# Tuning a minibinder against a molybdopterin synthase subunit

The target was the molybdopterin synthase sulfur carrier subunit from the Terrabacteria group.

Target sequence: MNVTVKLFAQHRAAAGVSELEVGLAAGATARDAVAAVVERFGEIDPRGSMIAVNSRYAKPDQELAESDEVAILPPVSGG

Starting binder: SREEMLRIARRLAEKVKEEFGGLRAEISVDNDSFSLVLNFDEDERIALIIDIALKDGKYYVWYNISSPKIEKEKLREILKKVLDEFGVDYEIIN

Structure prediction before any mutation:
Amino acid sequence: MNVTVKLFAQHRAAAGVSELEVGLAAGATARDAVAAVVERFGEIDPRGSMIAVNSRYAKPDQELAESDEVAILPPVSGG
Amino acid sequence: SREEMLRIARRLAEKVKEEFGGLRAEISVDNDSFSLVLNFDEDERIALIIDIALKDGKYYVWYNISSPKIEKEKLREILKKVLDEFGVDYEIIN
Repeated sequence: MNVTVKLFAQHRAAAGVSELEVGLAAGATARDAVAAVVERFGEIDPRGSMIAVNSRYAKPDQELAESDEVAILPPVSGG
Repeated sequence: SREEMLRIARRLAEKVKEEFGGLRAEISVDNDSFSLVLNFDEDERIALIIDIALKDGKYYVWYNISSPKIEKEKLREILKKVLDEFGVDYEIIN
């Protein structure tokens, strides 16, 4: 299945793109989408990042569906 | 500077919350960039993300609107007014 991953802040800068399509196995989770992006862009450090699926905050174990939009957001600790 | 970026981010959050209402803002700052994530207080759904990067003394602004309640032209007006207020060089990319 395919999902769209959107990147922001330091993750967007590290990858050099703001979004990409990611192919995942059936039953893949939000964590799997993040892992796939990190594998492709080794400069991304996902620690402390939040995940949103279809504009709602998601747990790493949340199962994804075809054409879901996954956002990898910077850590909430501002400043 | 990081201090300047934080002041801009806080001002943007203030103006966006004033204009659209019902939003809570979270700020994340890194070396030469920051993000402002605004979500609805009521259900924590993400409404808007504003990314700003500083490169060679110029601010590059990008935004992602996730709710129809966020009117694009009003958001762009707020971005311009705030950045003009700080007297910085900037470009809104999208």

Nothing was measured in a laboratory; all structures and effects on binding were predictions.

## Round 1

The binder's first mutations, D to H at position 43, R to M at position 45 and I to M at position 46, were expected to hurt. In the starting loop, D43 formed a salt bridge with target R56, R45 lay against target S55 and R56, and I46 touched target Y57 and shared a backbone hydrogen bond with S55. The variant could not be placed reliably on the target, so the cause was unclear. The starting design was kept.

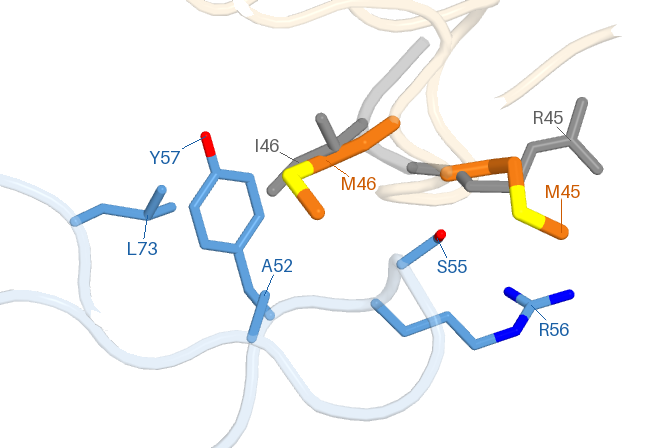
I to M at position 46 and R to M at position 45, with old side chains gray, new ones orange, and target residues including S55, R56 and Y57 blue. The close-ups each come from a single predicted structure, whose polar contacts are dashed; some don't hold up in repeat predictions, and the text doesn't count them.

## Round 2

Together, S to T at position 28, I to V at position 46 and D to T at position 51 were expected to hurt, and gave no trustworthy complex. Binder D51 had touched target F8, hydrogen-bonded to the A9 backbone and paired with R12. Neutral threonine cannot form that salt bridge, one possible cost.

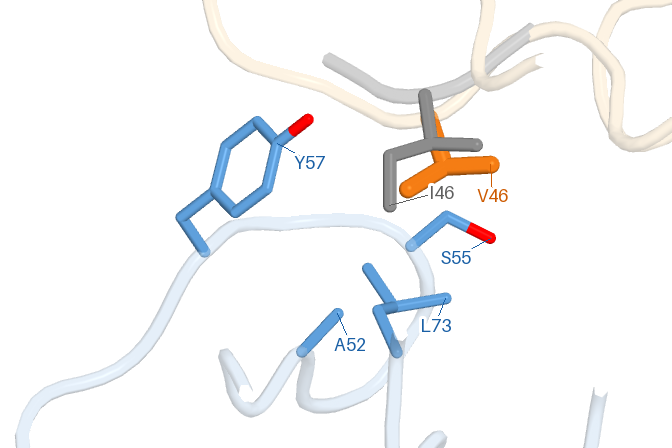
I to V at position 46, overlaid on the earlier pose near target S55 and Y57.

## Round 3

E to R at position 26, I to V at position 27 and R to V at position 45 were expected to make little difference. R26 hydrogen-bonded to target Y57, V27 bonded backbone to backbone with target S77, and V45 removed a positive charge beside target R56. However, binder D43 lost its salt bridge, perhaps cancelling those gains. The starting design stayed.

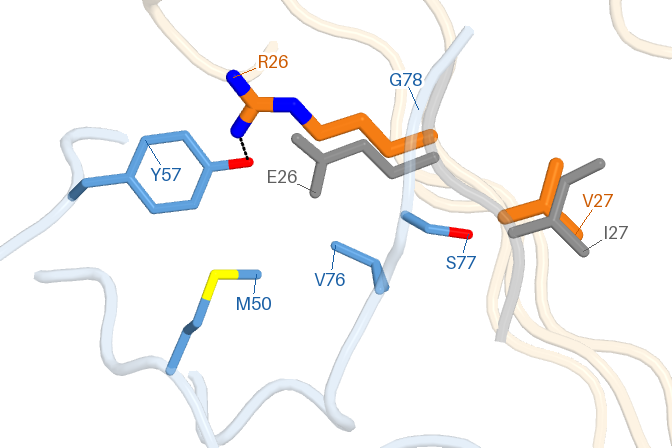
E to R at position 26 and I to V at position 27, by target Y57, V76 and S77.

## Round 4

Changing I to E at position 27, E to D at position 44 and D to N at position 51 was expected to hurt. The first two sites had only grazed the target, whereas N51 gave up the charge that paired with target R12. Without a dependable pose, that explanation remained a guess.

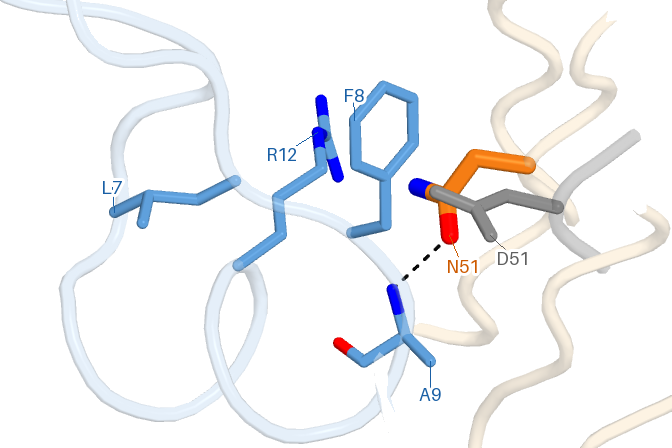
D to N at position 51, facing target F8, A9 and R12.

## Round 5

Next came V to E at position 37, D to T at position 43 and I to V at position 46, a set expected to hurt. It removed the acid paired with target R56 and shortened a side chain resting on target Y57. Either could have mattered, but the variant's placement was uncertain.

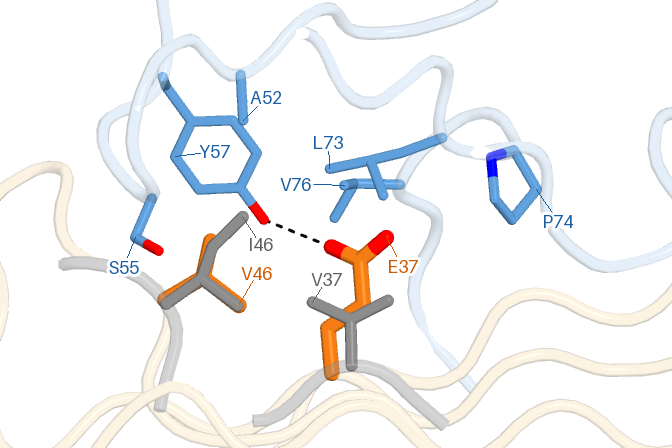
I to V at position 46 and V to E at position 37, near target S55, Y57 and L73.

## Round 6

E to Y at position 26 with S to W at position 28 was expected to hurt. The small S28 had sat against target P74, so tryptophan may have crowded this strand, though no reliable structure showed it.

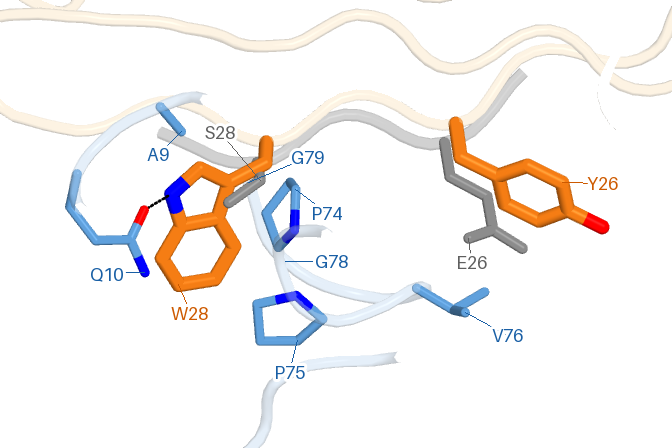
S to W at position 28 and E to Y at position 26, along target P74, P75 and V76.

## Round 7

S to T at position 33, S to M at position 35 and N to D at position 64 were expected to help greatly. Both serines had scarcely reached the target. Now T33 met target A9, and the long, flexible M35 lay across the hydrophobic target residues F8, L73 and P74. D64 turned a hydrogen bond with target K6 into a salt bridge.

Better nonpolar coverage and charge pairing plausibly outweighed the loss of binder D43's salt bridge, although no mutation was tested alone. This became the best design so far.

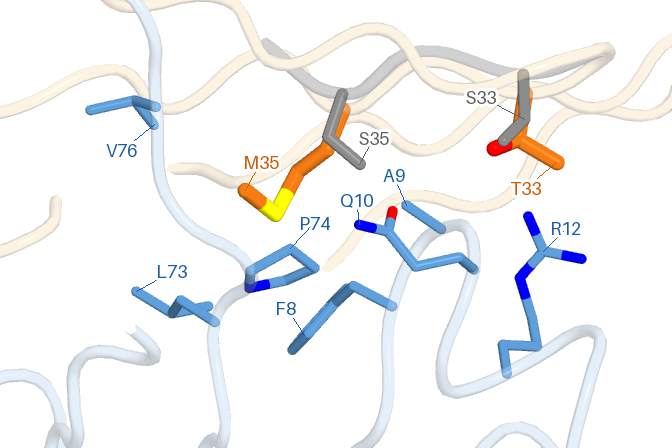
S to M at position 35 and S to T at position 33, with target F8, A9, L73 and P74.

## Round 8

Combining I to V at position 46, D to V at position 51 and A to Q at position 53 was expected to hurt badly. No credible complex emerged, but valine's side chain could supply neither D51's hydrogen bond to target A9 nor its salt bridge with target R12.

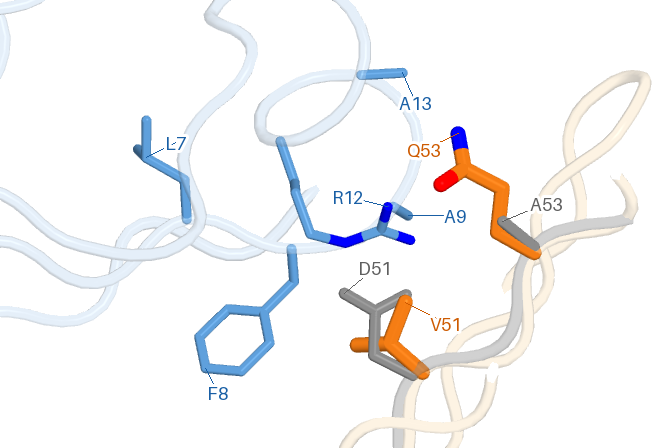
D to V at position 51 and A to Q at position 53, overlaid on the earlier pose near target A9 and R12.

## Round 9

S to I at position 28, M to Y at position 35 and D to V at position 51 were expected to hurt severely. Binder S28 had hydrogen-bonded to the target P75 backbone, so two polar anchors were replaced, while a rigid ring displaced the adaptable M35. The pose was too uncertain to apportion blame.

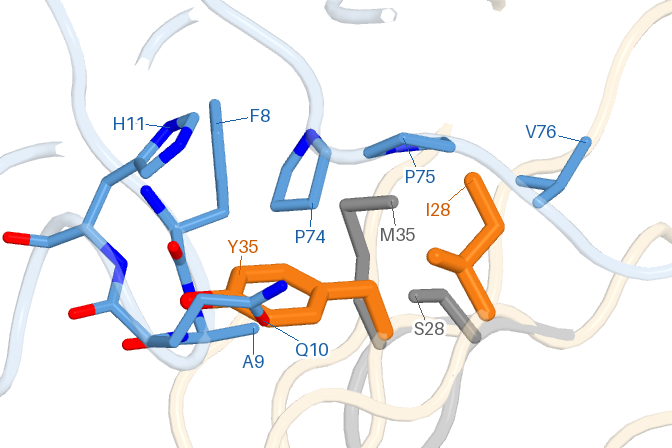
M to Y at position 35 and S to I at position 28, overlaid on the earlier pose by target F8, P74 and P75.

## Round 10

D to G at position 30 with W to R at position 62 was expected to help. G30 gave up a contact with target Q10, and R62 leaned on target R12 as tryptophan had, while bringing two positive charges together. These contacts did not explain the gain. Both mutations were carried forward.

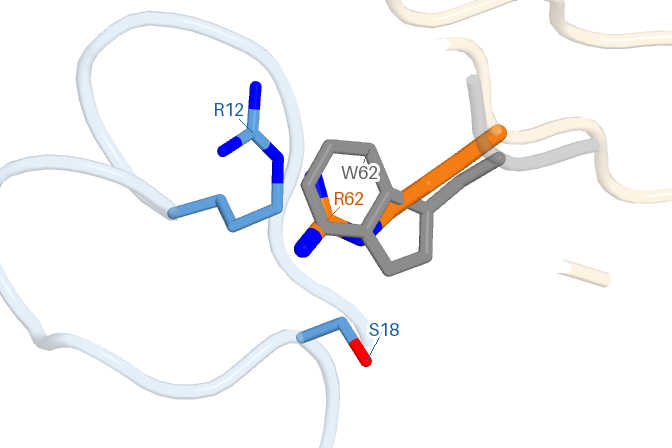
W to R at position 62, beside target R12 and S18.

## Round 11

Together, R to Y at position 2, S to M at position 28 and R to Q at position 62 were expected to hurt considerably. Position 2 made no lasting target contact, and Q62 hydrogen-bonded to target R12 and S18. However, M28 lost the bond to target P75, and binder N39 and E44 let go of target Y57. Those losses may have dominated.

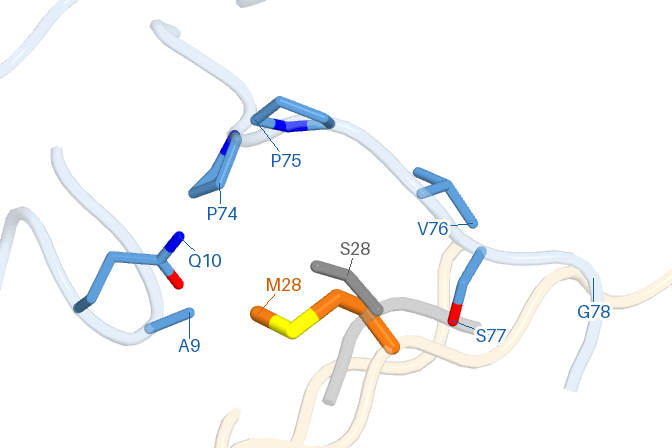
S to M at position 28, near target P74, P75 and V76.

## Round 12

V to H at position 29, V to Y at position 37 and I to S at position 46 were expected to hurt badly. Binder I46 had rested on target Y57, with V37 close by. Shrinking one and enlarging the other may have spoiled that fit, but the binding arrangement was unresolved.

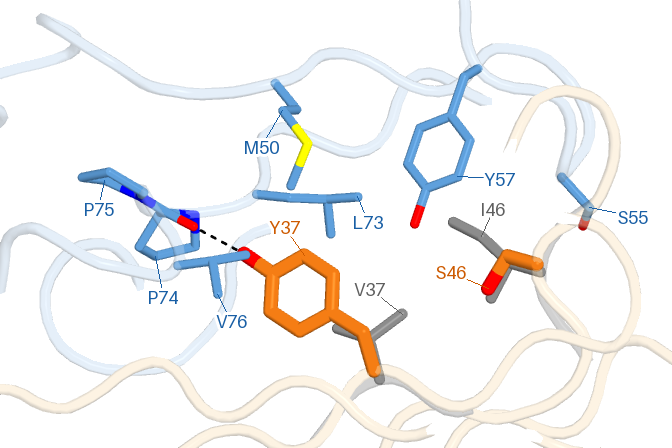
V to Y at position 37 and I to S at position 46, around target S55, Y57 and L73.

## Round 13

Changing R to K at position 2, V to M at position 37 and R to Q at position 45 was expected to hurt. M37 reached target Y57 and L73, and Q45 replaced like-charge proximity to target R56 with a hydrogen bond. Yet binder N39 lost its packing on Y57 and E44 its backbone bond there, suggesting that local gains came at the neighbours' expense.

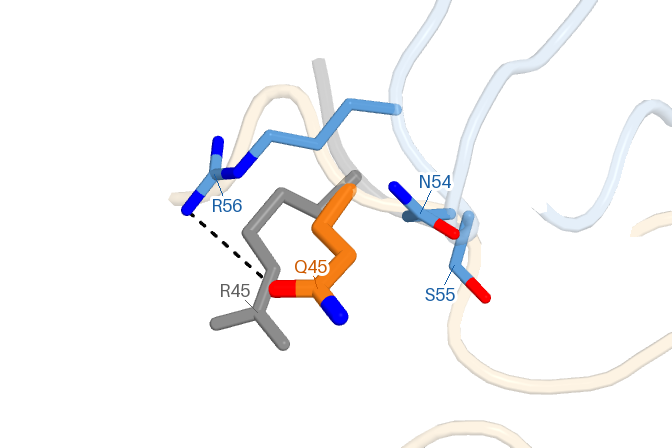
R to Q at position 45, with target N54, S55 and R56.

## Round 14

I to F at position 49, R to L at position 62 and D to E at position 64 made a set expected to hurt greatly. F49 kept target F8 and added L73, but L62 hardly reached target R12. The longer E64 retained the salt bridge with target K6 while leaving F8, and binder N39 lost target Y57. Preserving the charge pair was apparently not enough.

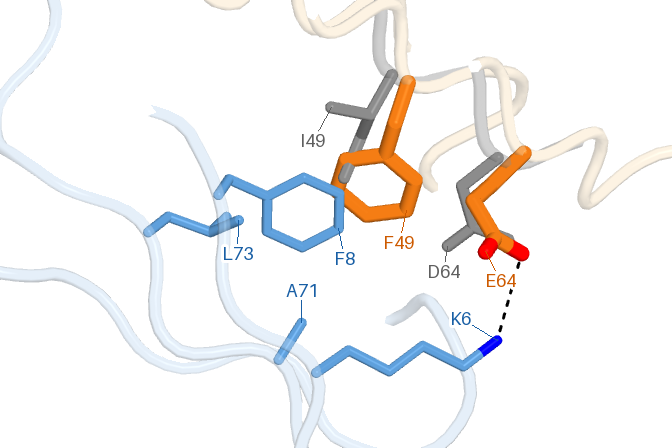
I to F at position 49 and D to E at position 64, near target K6, F8 and L73.

## Round 15

V to L at position 29, I to F at position 46 and D to V at position 51 were expected to hurt severely. The variant put a bulkier residue by target Y57 and again removed the acidic partner of target R12. It had no convincing pose to distinguish these possible causes.

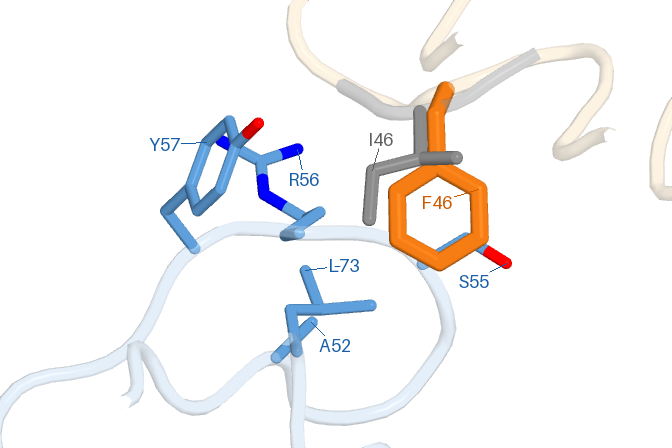
I to F at position 46, beside target S55, R56 and Y57.

## Round 16

Combining F to A at position 34, N to L at position 39 and E to G at position 44 was expected to help. Position 34 still only brushed target A9. L39 kept nonpolar contact with target Y57, although the hydrogen bonds from positions 39 and 44 disappeared. Binder E26 now bonded to Y57 instead, and D43 gained a backbone hydrogen bond and a salt bridge with target R56. Glycine's flexibility may have let the loop resettle, but its role was not isolated. All three mutations were kept.

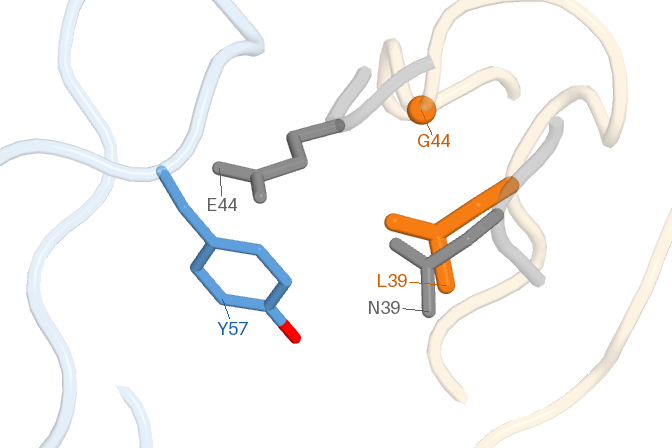
N to L at position 39 and E to G at position 44, by target Y57.

## Round 17

I to M at position 27, D to E at position 43 and A to K at position 53 were expected to hurt substantially. M27 lost the backbone bond to target S77, E43 lost the salt bridge with target R56, and K53 found no steady partner. Binder M35 also slipped off target F8, hinting at a wider shift.

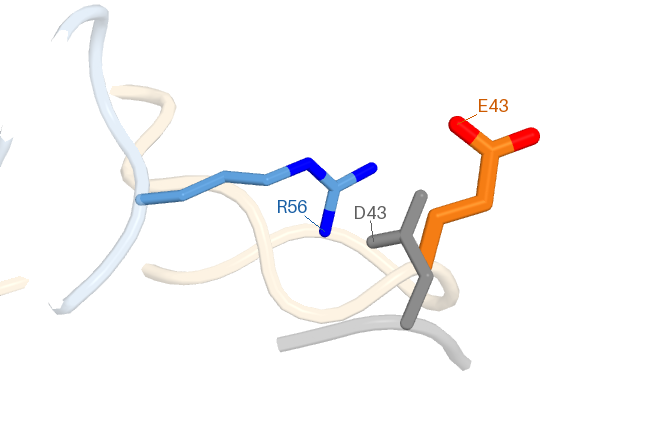
D to E at position 43, next to target R56.

## Round 18

Changing R to E at position 2, T to Y at position 33 and R to Y at position 62 was expected to hurt greatly. Y62 hydrogen-bonded to target R12, but Y33 lost target A9, and binder M35 came away from target F8, L73 and P74. Losing that hydrophobic packing probably cost more than the new contacts returned.

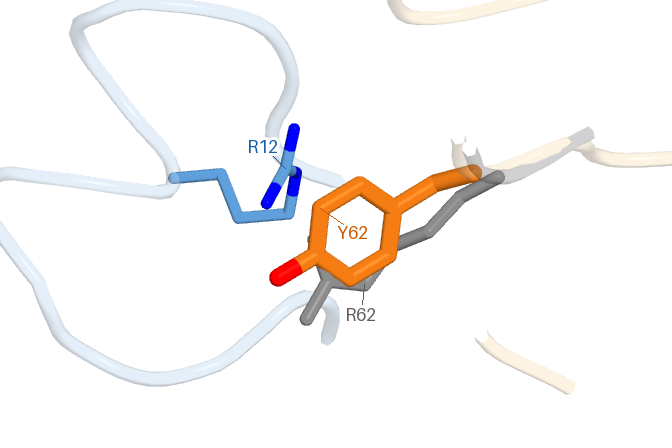
R to Y at position 62, alongside target R12.

## What the target wants from a binder

The best design overall came from round 16 and also carried the mutations of rounds 7 and 10. Together they were expected to help greatly relative to the start, and the interface was predicted with confidence.

Final binder: SREEMLRIARRLAEKVKEEFGGLRAEISVGNDTAMLVLLFDEDGRIALIIDIALKDGKYYVRYDISSPKIEKEKLREILKKVLDEFGVDYEIIN

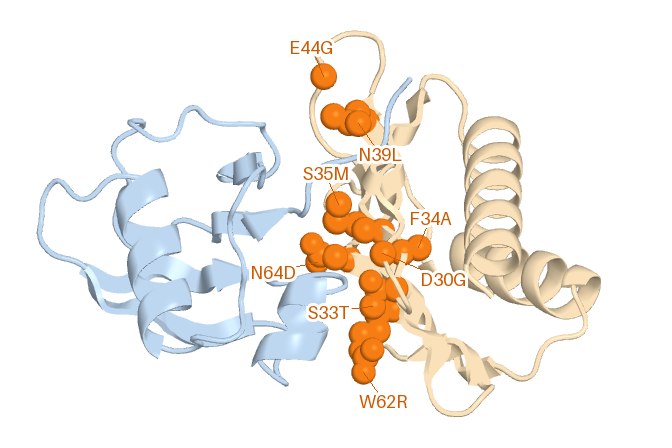
The final complex, with the target pale blue, the binder pale orange and side chains that differ from the start as orange spheres.

The predictions favored nonpolar cover for target F8, L73 and P74: a flexible methionine at binder position 35, supported by I49 on F8 and a compact T33 on target A9. Beside this patch they favored short acids, with binder D51 paired to target R12 and D64 to target K6. Binder R62 belonged to the preferred design despite its like charge with R12, for no evident reason.

Further out, binder I27 and a small, polar S28 bonded to the backbone of target S77 and P75, respectively. Target Y57 took a hydrogen bond with binder E26 and packing from L39. In the binder's loop, D43 paired with target R56, while the I46 backbone held target S55, as did binder S66.

The predictions disfavored every set that removed the acid at binder position 51, replaced I46 or V37, or enlarged S28, as well as those that lengthened D43 or D64 to glutamate. Because mutations always came in groups, these were patterns rather than proven single-residue effects. New contacts generally did not pay when they came with the loss of M35's hydrophobic packing.